Antibody variants against phosphoribosyl-ATP pyrophosphatase

The target is phosphoribosyl-ATP pyrophosphatase from Methyloceanibacter, an enzyme of histidine biosynthesis. The site is mostly helical, with a hydrophobic patch, a cluster of acidic side chains and nearby lysines.

Target sequence: MSKNALDRLAATIRERRTEAADKSYTRQLLDDPIKSAKKVGEEGVEVAIAATAQDRNALLQESADLLYHFLVLLESRNIALDEVCEVLEQRMGTSGLARDKGPAG

The binder is an antibody Fv, numbered sequentially along each chain. Its residues are marked VH or VL; unmarked residues belong to the target.

Starting design: VH: QVQLVQSGAEVKKPGSSVKVSCKASGGTLDNYFASWVRQAPGQGLEYLGEVSAGIDLTNYNKKFKGRVTITADKSTSTAYMELSSLRSEDTAVYYCARRQPKANPGSSSIDYWGQGTMVTVSS VL: DVVMTQSPLSLPVTLGQPASISCRSSQSLVDFIGDNWLNWFQQRPGQSPRRLIYKGSYRASGVPDRFSGSGSGTDFTLKISRVEAEDVGVYYCMQSLDRPLTFGQGTKLEIK

Backbone model:
Amino acid sequence: MSKNALDRLAATIRERRTEAADKSYTRQLLDDPIKSAKKVGEEGVEVAIAATAQDRNALLQESADLLYHFLVLLESRNIALDEVCEVLEQRMGTSGLARDKGPAG
Amino acid sequence: QVQLVQSGAEVKKPGSSVKVSCKASGGTLDNYFASWVRQAPGQGLEYLGEVSAGIDLTNYNKKFKGRVTITADKSTSTAYMELSSLRSEDTAVYYCARRQPKANPGSSSIDYWGQGTMVTVSS
Amino acid sequence: DVVMTQSPLSLPVTLGQPASISCRSSQSLVDFIGDNWLNWFQQRPGQSPRRLIYKGSYRASGVPDRFSGSGSGTDFTLKISRVEAEDVGVYYCMQSLDRPLTFGQGTKLEIK
Repeated sequence: MSKNALDRLAATIRERRTEAADKSYTRQLLDDPIKSAKKVGEEGVEVAIAATAQDRNALLQESADLLYHFLVLLESRNIALDEVCEVLEQRMGTSGLARDKGPAG
Repeated sequence: QVQLVQSGAEVKKPGSSVKVSCKASGGTLDNYFASWVRQAPGQGLEYLGEVSAGIDLTNYNKKFKGRVTITADKSTSTAYMELSSLRSEDTAVYYCARRQPKANPGSSSIDYWGQGTMVTVSS
Repeated sequence: DVVMTQSPLSLPVTLGQPASISCRSSQSLVDFIGDNWLNWFQQRPGQSPRRLIYKGSYRASGVPDRFSGSGSGTDFTLKISRVEAEDVGVYYCMQSLDRPLTFGQGTKLEIK
């Protein structure tokens, strides 16, 4: 469910590239990577407020908004979500505990 | 009922600074943005910036970024706006405003406005 | 910055008649989930603004039902079904999708 939703959202965002710029919020963000980056920062503030001062539902809603804007930013820079996931996988494979055991050979 | 009470009118010389206060009563600013909006005589409304009072994060209109500082004091439920290097065109009524976070029912809108503080800049 | 354009700038109206104010944005104010981030405020002579409408069409608490908002995307309308004497003032739209928050120029409503 959660992985599928992010993949489906990424696909939807990519499809929105062809929408009329004056009618589509997603298209306007895709055309303006600086604006998209600013929106990610703004939604981060909304998440922080929700986490510190609001309820669970508010945090869920703002988290979804942040993920949407983050995926739009990636697409505006032609970065696939999978590329970010590859970075995360590499970091999880090289944890401090794994490194401290020394070389396998 | 929430009220936003602002400090009194000010007359300033060009090049000086002004600091306007805004105290919330009957409620709090902690879970909201304290936004500042000005209105020059006979003119419309112009956003200067805001602070998220609970987490002390700010956003400034880049038109004023180098001259405006917005802060909040959670212990007194008071927000402040300081405008430096004043010019005659800064003559305006300065409003504080409580703005809802996006997830609240009022959805990013301003639910309460202060009474306004007239700042006059003249030589 | 998102530019907000109101029309008309001056609106003389006969008591009891309807009034309509238009607000257009330079970019869409509809987000991905379909919400319109457009607000309307009323400023009576000598007073601070007060909220009338948020999210394009939701009436704020205490606002008479003769006020309604409509529209989506880039084109929004505030309507007053029957103008009363206390409706005199300047009406502003404001977008709250992007920072900086930006306002229309205002529409001055007068009784003729």

All structures and outcomes here are computed predictions, untested by experiment.

1. What does changing VH leucine 57 to tyrosine do? Prediction: The substitution is predicted to improve binding and gives the current lead. Both side chains rest against Val45, but VH Ile55 now meets that valine too, and VL Arg99 gains a backbone hydrogen bond with Lys38. The ring may help seat CDR-H2 on the hydrophobic patch.

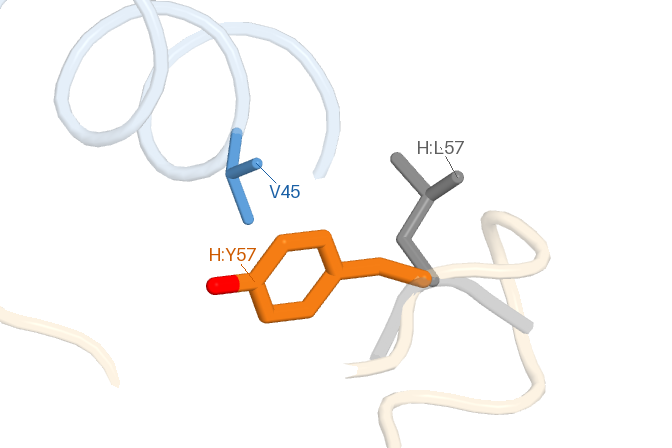
VH leucine 57 to tyrosine beside Val45, with the old side chain gray, the new one orange and the target blue. Dashes in these pictures mark polar contacts in a single prediction; the discussion ignores those that don't recur across predictions.

2. What follows from VH isoleucine 55 to serine with VH proline 101 to arginine? Prediction: The pair is predicted to impair binding severely. VH Ile55 covers Val45, Ala48 and Ile49, whereas serine only grazes Ile49. The arginine keeps proline's contact with Ile49 and, like VL Arg99, gains a salt bridge to Glu46. However, VH Asn31 leaves Ala53, VH Phe33 leaves Val45, and VH Lys102 loses its backbone hydrogen bond with Glu46. New charge pairs apparently cannot repay these losses.

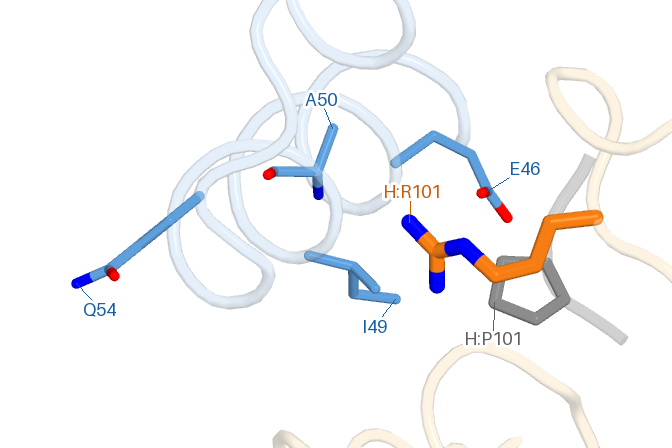
VH proline 101 to arginine, with Glu46, Ile49, Ala50 and Gln54.

3. How does VH serine 52 to methionine fare with VH lysine 102 to histidine? Prediction: Together they are predicted to impair binding. Methionine presses on Ile49, which serine scarcely reaches. Histidine hydrogen-bonds to Glu62 but gives up lysine's salt bridges to Glu43, Glu62 and Asp65. A shorter, mostly neutral side chain probably suits this acidic cluster poorly, though either substitution could be responsible.

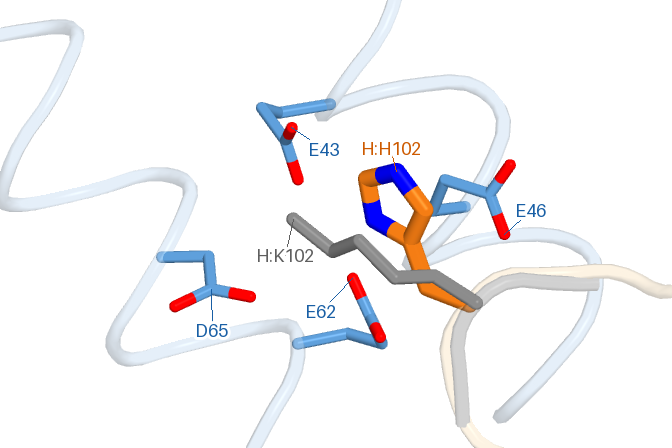
VH lysine 102 to histidine, with Glu43, Glu46, Glu62 and Asp65.

4. What about VH alanine 103 to tyrosine plus VL aspartate 31 to tyrosine? Prediction: Binding is predicted to stay about the same, so the current lead stands. VH Tyr103 keeps alanine's contacts with Ala58 and Glu62 and extends to Gln54, Gln61 and Asp65. Where aspartate only brushes Tyr25, VL Tyr31 lies against it and hydrogen-bonds to Lys39 and Glu43. The cost of burying polar groups, and lost packing between VH Lys102 and Glu46, may cancel these gains.

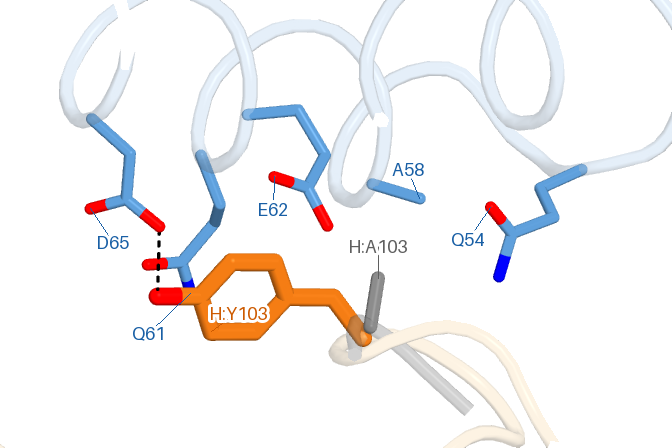
VH alanine 103 to tyrosine, with Gln54, Ala58, Gln61, Glu62 and Asp65.

5. What comes of VH serine 52 to isoleucine with VH lysine 102 to arginine? Prediction: This combination is predicted to impair binding. Arginine preserves lysine's salt bridges, and the new isoleucine settles against Ile49 while VH Ile55 loses its contact there. Crowding around Ile49 is plausible, but a poorer fit of arginine's broad tip cannot be excluded.

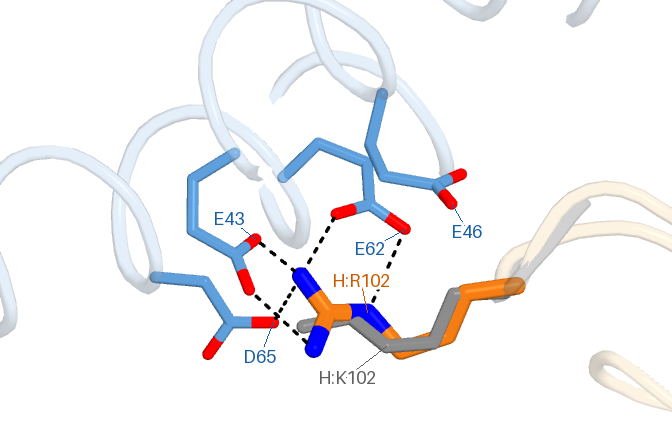
VH lysine 102 to arginine, with Glu43, Glu46, Glu62 and Asp65.

6. What is the effect of VH proline 101 to asparagine? Prediction: It is predicted to impair binding. A nonpolar contact with Ile49 gives way to a hydrogen bond with Gln54. Next door, VH Lys102 loses its Glu62 salt bridge and its close fit against Glu46 and Glu62, although VL Arg99 gains a bridge to Glu46. Proline's rigid ring may hold CDR-H3 in a shape that positions the lysine.

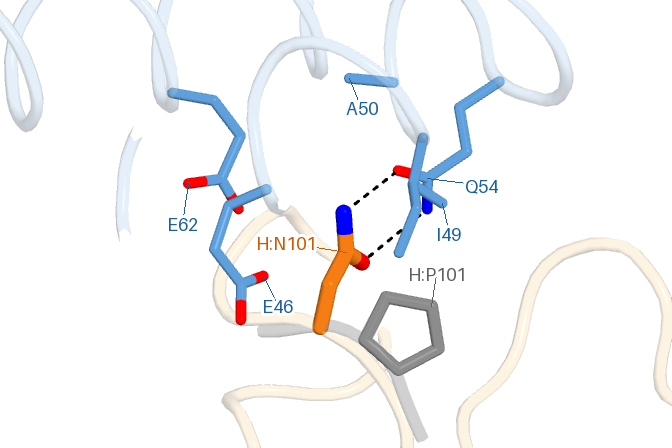
VH proline 101 to asparagine, with Glu46, Ile49, Gln54 and Glu62.

7. How does VH isoleucine 55 to threonine compare? Prediction: Little change in binding is predicted, and isoleucine stays. Threonine, similarly branched but smaller and more polar, only skims Val45, Ala48 and Ile49. An unfavorable approach of VL Asp98 to Glu42 also disappears, perhaps offsetting the looser fit.

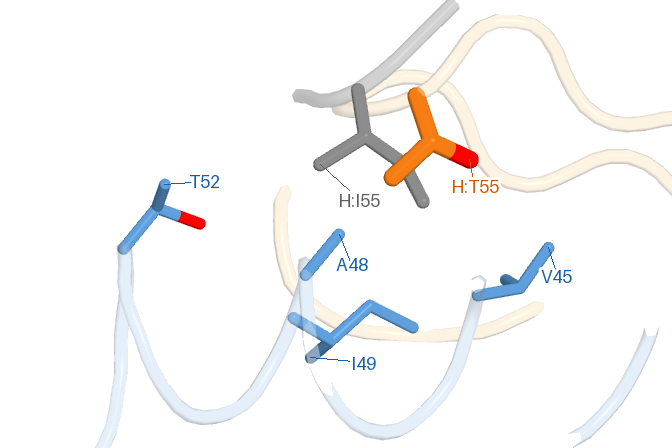
VH isoleucine 55 to threonine, with Val45, Ala48, Ile49 and Thr52.

8. What happens with VH glycine 54 to leucine and VH isoleucine 55 to valine? Prediction: These substitutions are predicted to improve binding, and both enter the current lead. Glycine has no lasting target contact, whereas leucine reaches Ile49 and Thr52. Valine retains Ala48 and Ile49 while releasing Val45. The pair probably spreads nonpolar coverage along the helix, though their separate contributions are unknown.

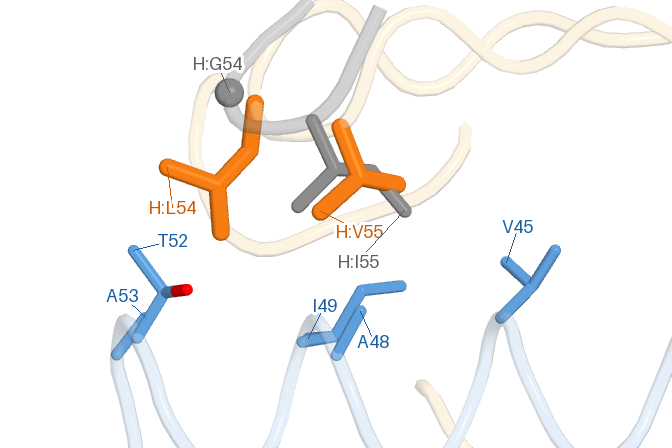
VH glycine 54 to leucine and isoleucine 55 to valine, with Val45, Ala48, Ile49 and Thr52.

9. What about VH tyrosine 57 to alanine with VH asparagine 104 to histidine? Prediction: Modelled binding is essentially unchanged, and neither is kept. Alanine still meets Val45, and histidine, like asparagine, makes only glancing contact with Gln54 and Ala58. Given trial 1, the contacts do not explain why removing the tyrosine is tolerated.

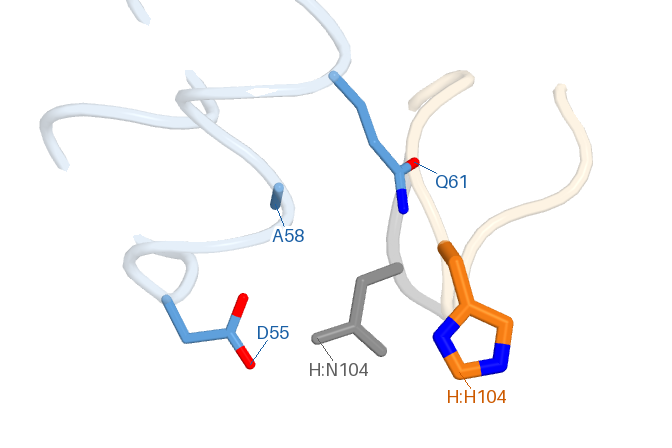
VH asparagine 104 to histidine, with Asp55, Ala58 and Gln61.

10. What does VH phenylalanine 33 to tyrosine do? Prediction: Binding is predicted to hold level, leaving the current lead in place. Either ring lies across Val45, Glu46 and Ile49, and tyrosine adds a hydrogen bond to Glu46. That bond may only repay the cost of taking both partners away from water.

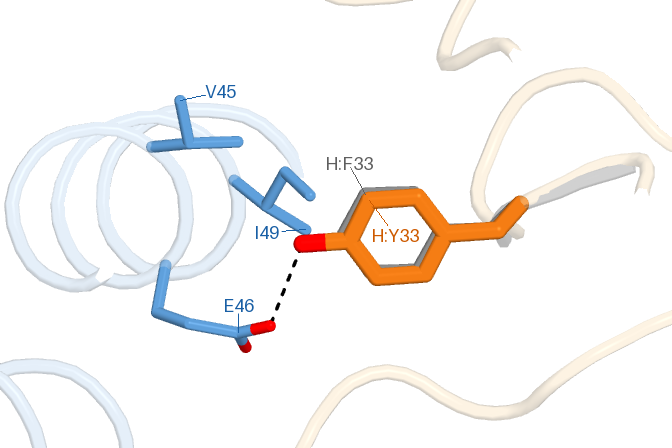
VH phenylalanine 33 to tyrosine, with Val45, Glu46 and Ile49.

11. How does VH serine 52 to tryptophan fare with VH lysine 102 to histidine? Prediction: The two are predicted to impair binding greatly. Tryptophan moves onto Ile49, while VH Leu54 loses that residue and VH Val55 loses both Ala48 and Ile49. Histidine offers hydrogen bonds to Glu62 and Asp65 in place of salt bridges to Glu43 and Asp65. Disturbing the hydrophobic and acidic regions together may explain the size of the drop.

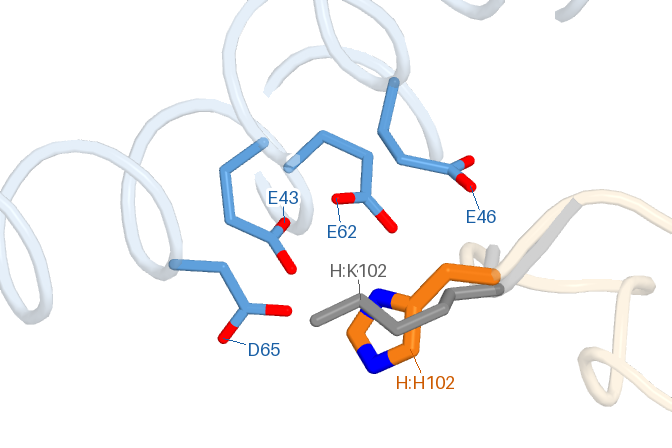
VH lysine 102 to histidine, with Glu43, Glu46, Glu62 and Asp65.

12. What follows from VH proline 101 to serine plus VH alanine 103 to serine? Prediction: The serines are predicted to impair binding. VH Ser103 keeps alanine's contacts and adds a hydrogen bond to Glu62, while VH Ser101 trades Ile49 for a hydrogen bond to Gln54. The same trade occurs in trial 6, making loss of proline the likelier cause.

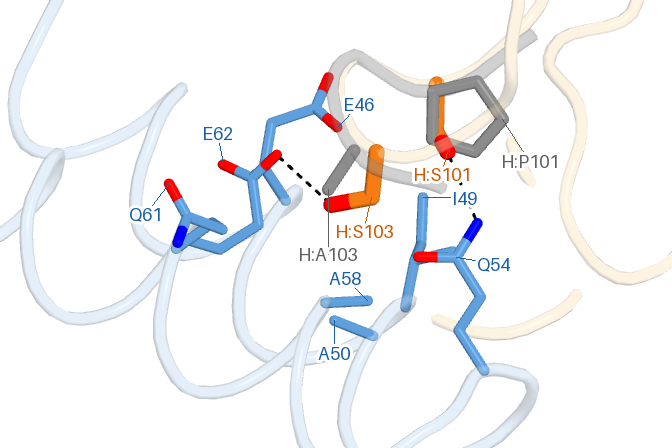
VH proline 101 and alanine 103 each to serine, with Ile49, Gln54, Ala58 and Glu62.

13. What comes of VL serine 28 to phenylalanine with VL aspartate 98 to threonine? Prediction: No appreciable shift in binding is predicted, and neither is carried forward. Phenylalanine lies along Asp22 to Tyr25 and Gln28, a surface serine hardly reaches. Threonine replaces salt bridges to Lys35 and Lys39 with a hydrogen bond to Glu42. Added surface contact may balance the lost charge pairing.

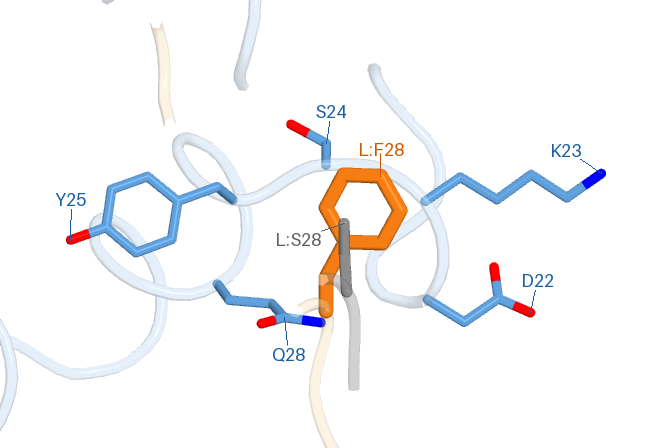
VL serine 28 to phenylalanine, with Asp22, Lys23, Ser24, Tyr25 and Gln28.

14. What happens with VH phenylalanine 33 to glycine and VH leucine 54 to asparagine? Prediction: This pairing is predicted to impair binding sharply. Glycine abandons Val45, Glu46 and Ile49, and asparagine exchanges leucine's packing for a hydrogen bond to Thr52. Salt bridges from VL Asp98 to Lys39 and VL Arg99 to Glu42 also vanish, although VH Arg99 gains one to Glu46. Uncovering the hydrophobic patch probably unsettles both chains.

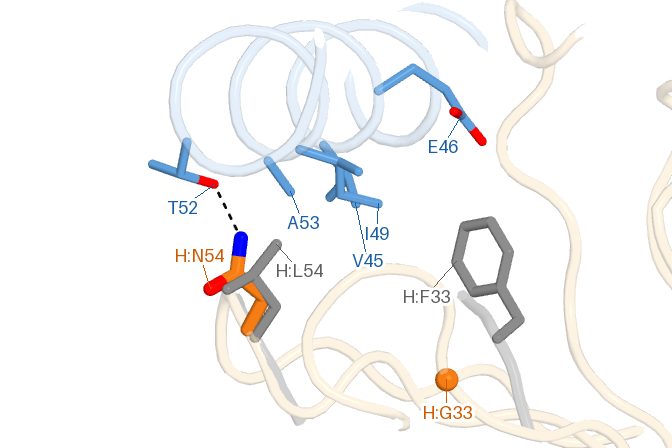
VH phenylalanine 33 to glycine and leucine 54 to asparagine, with Val45, Glu46, Ile49 and Thr52.

15. What about VH phenylalanine 33 to tyrosine with VL phenylalanine 32 to tryptophan? Prediction: The combination is predicted to improve binding, and both join the current lead. Tyrosine again adds its hydrogen bond to Glu46. Tryptophan stays against Tyr68, gives up Leu9 and Arg16, and hydrogen-bonds to Asp65, plausibly through the ring NH that phenylalanine lacks. Since the tyrosine alone is neutral in trial 10, the gain likely comes from tryptophan or from the two cooperating.

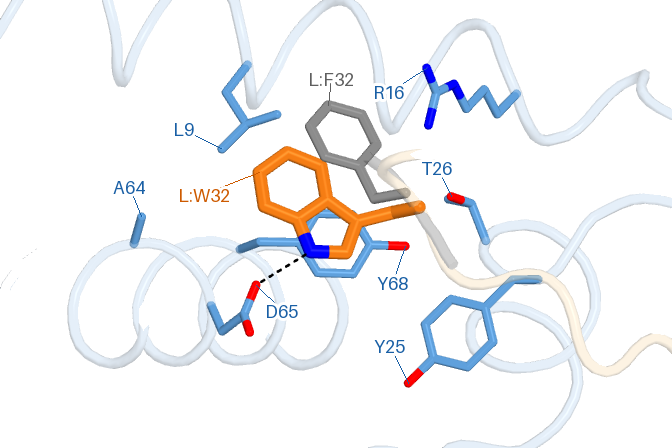
VL phenylalanine 32 to tryptophan, with Leu9, Arg16, Asp65 and Tyr68.

16. What is the effect of VH serine 52 to arginine? Prediction: Arginine is predicted to impair binding, so serine stays. The longer side chain contacts Ile49 more closely, but VH Leu54 loses Ile49 and Thr52, and VH Val55 loses Ile49. Alongside trials 3, 5 and 11, this single substitution suggests there is little room here for a larger residue, whatever its chemistry.

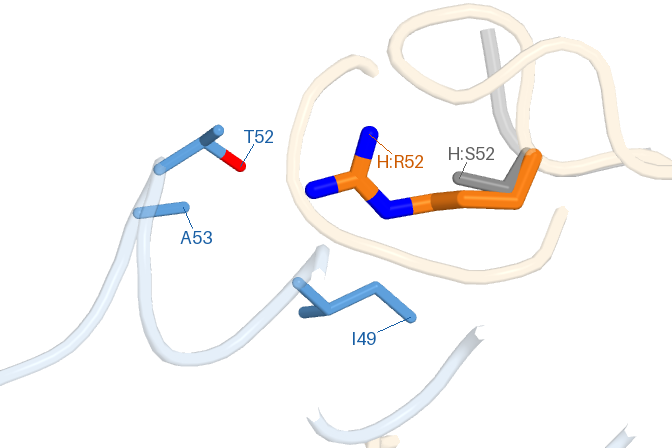
VH serine 52 to arginine, with Ile49, Thr52 and Ala53.

The best design overall comes from trial 15 and is predicted to bind far better than the start. It carries VH Tyr33, VH Leu54, VH Val55, VH Tyr57 and VL Trp32.

Final design: VH: QVQLVQSGAEVKKPGSSVKVSCKASGGTLDNYYASWVRQAPGQGLEYLGEVSALVDYTNYNKKFKGRVTITADKSTSTAYMELSSLRSEDTAVYYCARRQPKANPGSSSIDYWGQGTMVTVSS VL: DVVMTQSPLSLPVTLGQPASISCRSSQSLVDWIGDNWLNWFQQRPGQSPRRLIYKGSYRASGVPDRFSGSGSGTDFTLKISRVEAEDVGVYYCMQSLDRPLTFGQGTKLEIK

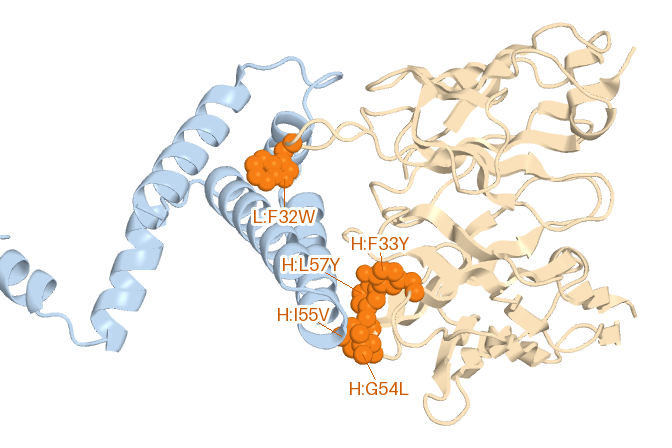
The final complex, with the target pale blue, the binder pale orange and side chains that differ from the start as orange spheres.

What does this target want from a binder? The predictions favor nonpolar coverage of Val45, Ala48 and Ile49, supplied by an aromatic ring at VH 33, aliphatic side chains at VH 54 and 55, and proline at VH 101. At VH 57, tyrosine is preferred to leucine, though a ring may not be essential.

Around that patch, they favor lysine at VH 102 facing Glu43, Glu62 and Asp65, and tryptophan at VL 32 beside Asp65 and Tyr68, in company with VH Tyr33. VL Asp98 pairs with Lys35 and Lys39, but appears replaceable when VL Phe28 is also introduced.

They disfavor enlarging VH Ser52, replacing VH Pro101 with polar residues, and stripping cover from the hydrophobic patch. Extra hydrogen bonds or salt bridges do not reliably improve predicted binding, especially when they come at the expense of existing packing.